Nanobody variants against a bacterial DsrE family protein

Target, a bacterial DsrE family protein: MSEFLNSNEPDDLYVLWTSSDREVALKMVFMYTANSKLKGWWKDVNLIVWGPSAKLLTEDPELQEYIARMKHTGVNVVACKACADSYGVTSKLEGLGIEVKYMGQPLTELLKAGKTLITF

Starting nanobody, numbered sequentially along the chain: EVQLVESGGGLVQPGRSLTLSCAASGFTVSDSAMGWYRQAPGKQRELVAAILLRGTVYADSVKGRFTISRDNAKNSIYLQMNSLRPEDTALYYCARLGDFQDEFEDVWGQGTQVTVSS

A model of the two together, with the target as the first chain:
Amino acid sequence: MSEFLNSNEPDDLYVLWTSSDREVALKMVFMYTANSKLKGWWKDVNLIVWGPSAKLLTEDPELQEYIARMKHTGVNVVACKACADSYGVTSKLEGLGIEVKYMGQPLTELLKAGKTLITF
Amino acid sequence: EVQLVESGGGLVQPGRSLTLSCAASGFTVSDSAMGWYRQAPGKQRELVAAILLRGTVYADSVKGRFTISRDNAKNSIYLQMNSLRPEDTALYYCARLGDFQDEFEDVWGQGTQVTVSS
């Protein structure tokens, strides 16, 4: 039974980080995202910064250091342009080395392709 | 006690090769994400290569020239550096990359100097 269910397991993880709660960022988002890559739980690990999390990130140097570390070890980090423009933080996010792009269609495509997404 | 001891540095001519070694004690290399970093005078420390539990990462400046590897029987990692250039001159550090259990704090070796010059 379990082997049947595992025969076509996905290998790419997408983490959608929305919350502006700093504890959620550290204890849930960054912990799972970073460990997923470092421990080899997923082949590709992608972090999508969308919503008030974008503002939190631009205001918190410790969170910025964690993002840099995760990028350093191979996590792909992108941010939603519509949200970043709305908060006025697009230039700050780009200055952190984060690709900022429109995410509505890419998110739709990954969901329709059956990619694994977890939202915080 | 966790320790990392680098060796294999030296003075070499451009175009030549070196192999750096890092022997670990106090933990198991195969269970850890490990990396090589370097710091040139006046520059910030930068990642050269990392060997994760699943896959490897290389800095763009060394792709195709450097290879990181792991020998679990010797509890060691290596950096094979081919086609060395003067800009590869730096102090090279072995590191164990911290995860959440380590509060993302890395463990560092003492460094081994690589100097590439005529």

All structures and changes in binding described here come from computation, not from experiment.

1. The first design, A33L+L52D+F100I, scores below the starting nanobody in predicted binding. It enlarges a CDR1 side chain, puts a charge in place of a CDR2 leucine and removes an aromatic ring from CDR3. Neither nanobody can be placed reliably on the target, so no contact explains the result, and no single replacement can be blamed. The start remains the incumbent, the best design so far, on which the next is built.

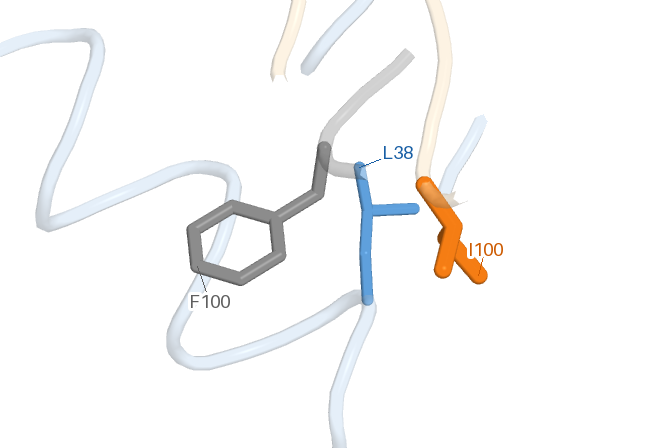
F100I near target L38, with the old binder laid onto the new pose, the old side chain gray, the new one orange and the target residue blue. Here and below, any dashes link polar atoms that lie close in one sampled model; some don't hold up in repeat predictions, and the text doesn't count them.

2. L52I, in CDR2, is predicted to be damaging. Isoleucine is as large as leucine and similarly hydrophobic, but it branches closer to the backbone. Shape may therefore matter here, although neither version has a dependable model of the complex to show why.

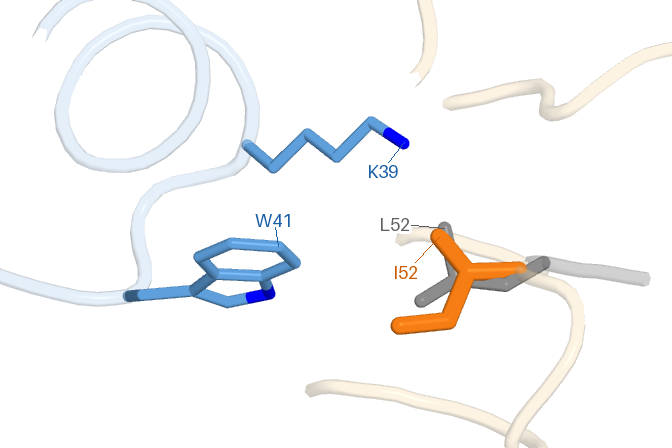
L52I with target K39 and W41, the old binder laid onto the new pose.

3. With V57L, predicted binding is reduced. This CDR2 side chain grows by one carbon and stays nonpolar. The binding geometry is uncertain before and after, which leaves the cause open, and the incumbent keeps its valine.

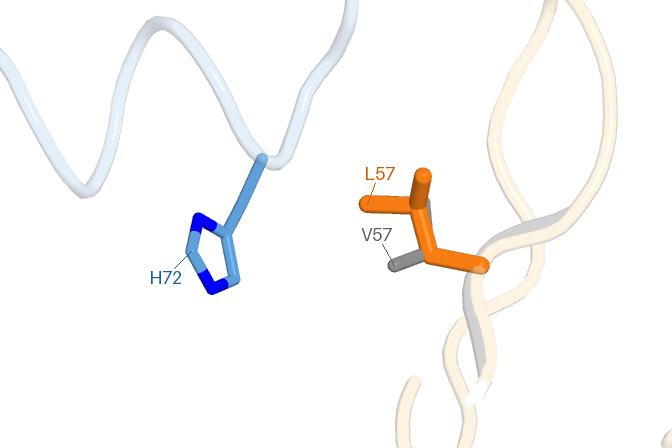
V57L with target H72, the old binder laid onto the new pose.

4. R54Y scores below the incumbent. A flexible, positively charged CDR2 side chain gives way to a neutral aromatic ring. Losing the charge or the reach of arginine could be the cause, but there are no trustworthy contacts to check this against. Arginine stays.

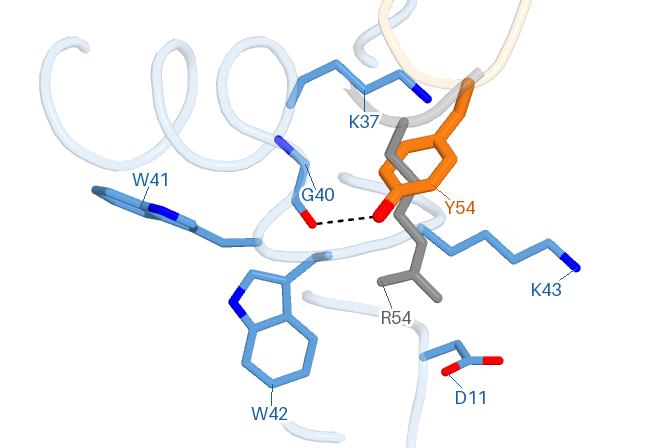
R54Y among target D11, K37, G40, W41, W42 and K43.

5. D106M is predicted to be damaging. It exchanges a short acidic side chain in CDR3 for a longer hydrophobic one. The nanobody still finds no well-defined position on the target, so the loss has no structural explanation, and the start remains the incumbent.

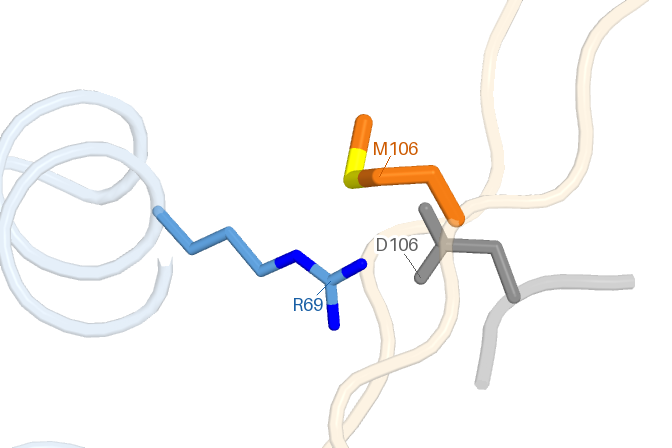
D106M with target R69.

6. With Q101E, predicted binding is improved, and this design becomes the incumbent. The complex is now modelled with confidence, and E101 in CDR3 rests against M31 on a target helix. Glutamate has nearly the shape of glutamine but carries a negative charge, which may suit a target surface bearing several lysines. That is an inference, since the methionine contact alone does not explain a preference for an acid.

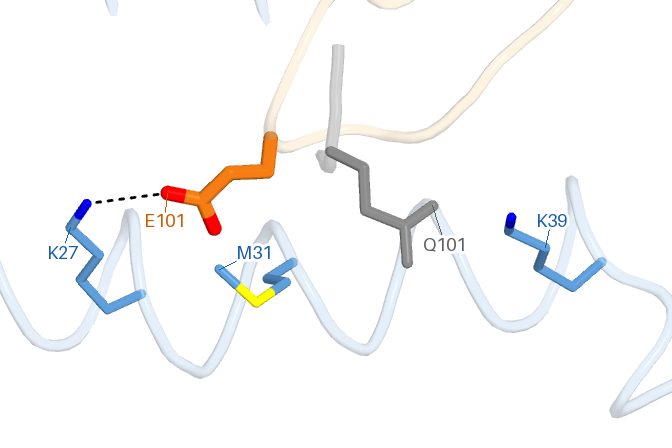
Q101E with target K27, M31 and K39.

7. T56N+D102N+E105Y scores far below the incumbent and is set aside. Beforehand, T56 in CDR2 and D102 in CDR3 have no consistent contact with the target, while E105 in CDR3 forms a salt bridge with target R69. Afterwards, the nanobody has no reliable placement. The design removes two negative charges, including the one in that bridge, but the cost cannot be divided among the three replacements.

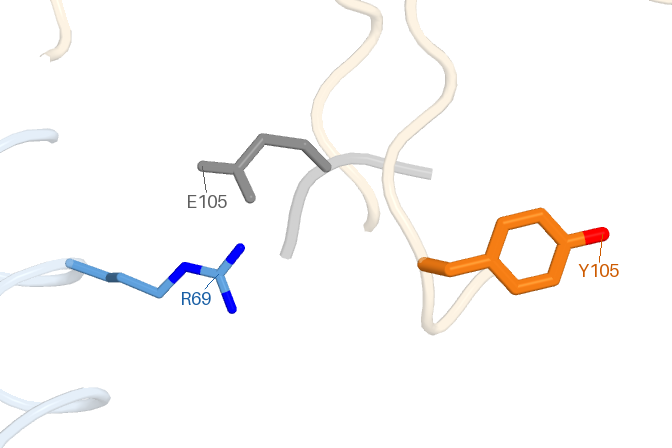
E105Y with target R69, the variant laid onto the earlier pose.

8. L53V+R54F+F100P is predicted to be severely damaging. In the incumbent, L53 in CDR2 lies against target K39. Its neighbour R54 forms a salt bridge with target D11, hydrogen-bonds to the backbone of target G40 and leans on G40 and K43. In CDR3, F100 nestles against target F30, M31, A34 and Y66, and its backbone hydrogen-bonds to target N35. Phenylalanine cannot reproduce arginine's polar bonds, and proline has neither an aromatic ring nor a backbone NH. Either loss, or the shorter valine, could explain why the variant has no clear binding mode. None of the three is kept.

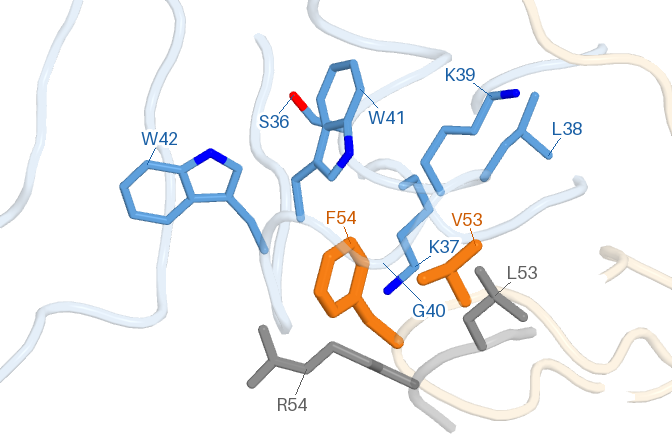
R54F and L53V beside target S36 through W42, the variant laid onto the earlier pose.

9. S32Y is predicted to be tolerated, with binding essentially unchanged. Neither serine nor tyrosine at this CDR1 position keeps steady contact with the target, which probably explains why the added bulk matters little. Elsewhere, binder F104 gains contact with target Y66 and loses it with target T73. The incumbent stays as it is, with serine.

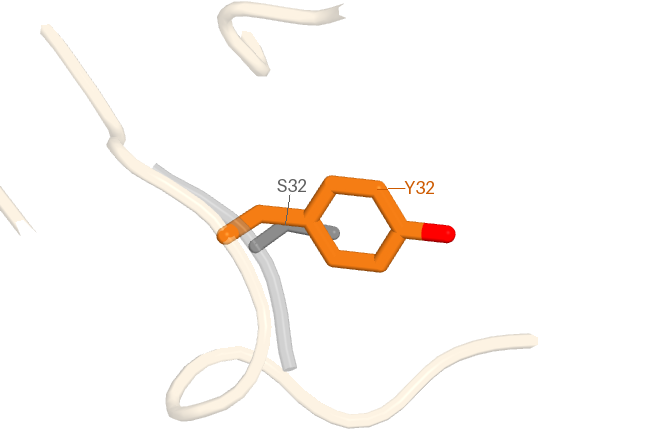
S32Y, with no target residue close enough to be drawn.

10. With S32Y+E103G+E105P, predicted binding is greatly improved, and all three replacements enter the incumbent. Y32 still has no lasting target contact. In CDR3, E103 has none either, whereas the G103 that replaces it hydrogen-bonds through its backbone to target R69. P105 gives up the salt bridge to that arginine and gains no steady partner, so the bridge is dispensable in this setting. Since S32Y alone makes little difference, the CDR3 pair is the likelier source of the gain, though neither member is isolated. Glycine permits unusual backbone angles and proline restricts them, so together they may favor a loop shape that fits the target.

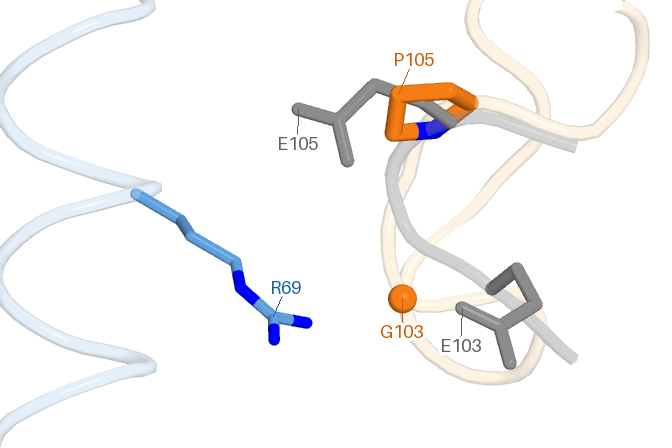
E103G and E105P with target R69.

11. R54N+D99T+G103V scores far below the incumbent and is dropped. Before the change, binder R54 pairs with target D11, bonds to the backbone of target G40 and lies along G40, W42 and K43. In CDR3, D99 only grazes target N35, L38 and K39, and G103 makes its backbone bond to target R69. The variant cannot be positioned with confidence. Asparagine lacks arginine's length and charge, and valine restricts a backbone that glycine leaves free. Both are plausible causes, but their effects cannot be separated from each other or from D99T.

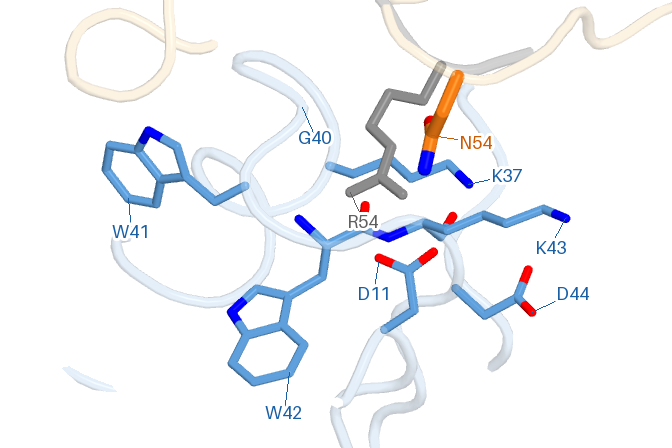
R54N among target residues including D11, G40, W42 and K43, the variant laid onto the earlier pose.

12. V57T is predicted to be advantageous and is carried forward. Valine at this CDR2 position sits against target T73, while threonine, similar in shape but bearing a hydroxyl, hydrogen-bonds to the backbone of target H72. The site appears to reward a polar group, which also fits the poorer result with leucine in design 3. Other shifts may contribute: binder D99 gains packing and a salt bridge with target K39, and binder E101 gains a hydrogen bond to target N35. Meanwhile, binder L52 and L97 lose contact with target K37 and L38, respectively, and the bond from G103 to target R69 disappears.

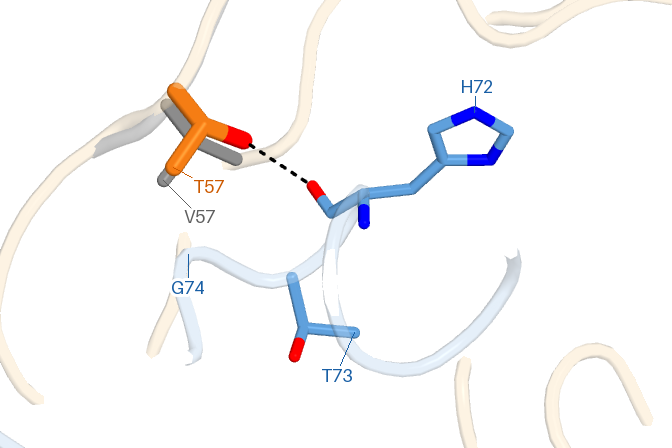
V57T with target H72, T73 and G74.

13. With F100S, predicted binding is sharply reduced. The incumbent's F100 covers a largely hydrophobic patch formed by target L26, F30, M31, A34 and Y66, all in helices, and its backbone bonds to target N35. With serine, no dependable complex emerges. Serine could in principle make the same backbone bond, so this single replacement points to the large nonpolar ring as an anchor of the interface. F100 is retained.

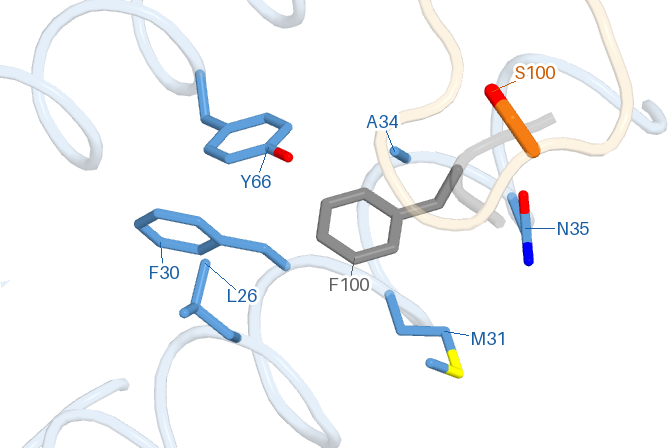
F100S with target L26, F30, M31, A34, N35 and Y66, the variant laid onto the earlier pose.

14. A33V+L53I+F100L is predicted to be strongly damaging, and the incumbent stands. Beforehand, A33 in CDR1 just brushes target L38, L53 rests on target K39 and G40, and F100 occupies its hydrophobic patch. All three replacements remain nonpolar, yet the binding mode becomes uncertain. Hydrophobicity alone thus seems insufficient: leucine may fill the patch less well than a flat ring, or the branching at 33 or 53 may fit poorly. This design cannot distinguish those possibilities.

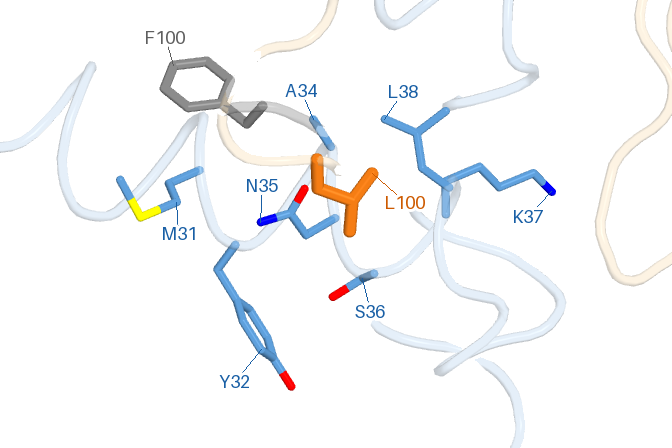
F100L among target residues including M31, A34, N35 and L38, the variant laid onto the earlier pose.

15. T57N scores above the incumbent and takes its place. Threonine hydrogen-bonds to the backbone of target H72. Asparagine bonds to the backbones of both K71 and H72 and also fits against target T73 and G74, where a helix gives way to a loop. Helix ends often expose backbone groups, and an amide reaches further than threonine's hydroxyl. Better hydrogen bonding would account for the whole series at position 57, in which extra nonpolar bulk is unhelpful and both polar replacements are favored.

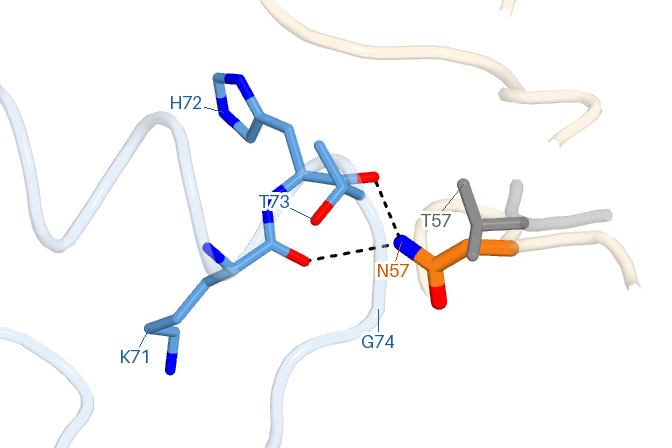
T57N with target K71, H72, T73 and G74.

16. With F104I, predicted binding is greatly reduced. In the incumbent, this CDR3 phenylalanine spans two helical stretches of the target, touching A34 and L38 on one and Y66, R69, M70 and T73 on the other. With isoleucine, the nanobody loses its well-defined placement. The smaller, branched side chain probably cannot fill the space that the ring occupies, and F104 stays.

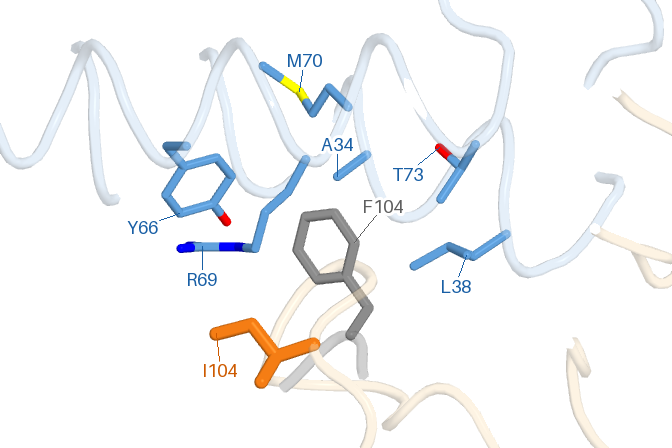
F104I with target A34, L38, Y66, R69, M70 and T73, the variant laid onto the earlier pose.

The best of the series is design 15, which differs from the start by S32Y+V57N+Q101E+E103G+E105P. It scores far above the start in predicted binding, and its interface is modelled with confidence.

Its sequence: EVQLVESGGGLVQPGRSLTLSCAASGFTVSDYAMGWYRQAPGKQRELVAAILLRGTNYADSVKGRFTISRDNAKNSIYLQMNSLRPEDTALYYCARLGDFEDGFPDVWGQGTQVTVSS

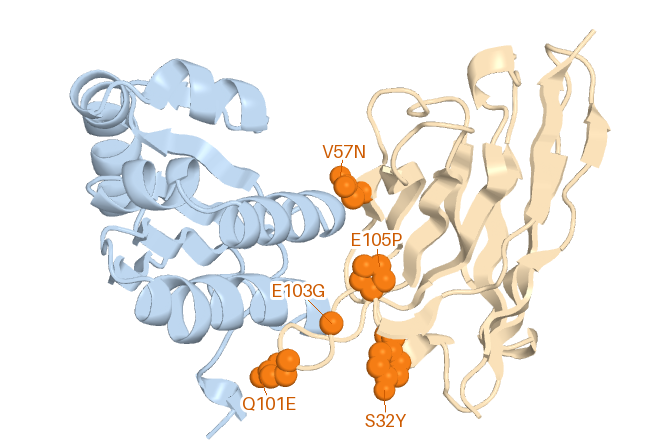
The whole final complex, with the target pale blue, the binder pale orange and the side chains that differ from the start as orange spheres.

Against this target, the predictions favor two aromatic anchors in CDR3. Binder F100 covers target L26, F30, M31, A34 and Y66, and binder F104 fills the adjoining site around target L38 and M70. Between them, glutamate is preferred to glutamine at 101, where it meets target M31 and N35. The acidic D99 pairs with target K39. Glycine at 103 and proline at 105 are favored in combination, probably for loop shape, while position 32 accepts serine or tyrosine.

In CDR2, the predictions favor a polar side chain at 57 that can bond to the target backbone at K71 and H72, with asparagine the best of those tried. They also favor keeping the long, positive R54 opposite target D11. Leucines complete the modelled interface: L52 against target K37 and T73, L53 against target K39, and framework L47 against target H72.

The clearest things to avoid are serine at 100 and isoleucine at 104, each of which removes an aromatic ring at a large predicted cost. L52I, R54Y, V57L and D106M are also disfavored, although they are assessed only in the starting nanobody, whose binding geometry is uncertain. Even an exchange of one hydrophobic side chain for another deserves caution, because the predictions appear to depend on shape as well as on chemical class.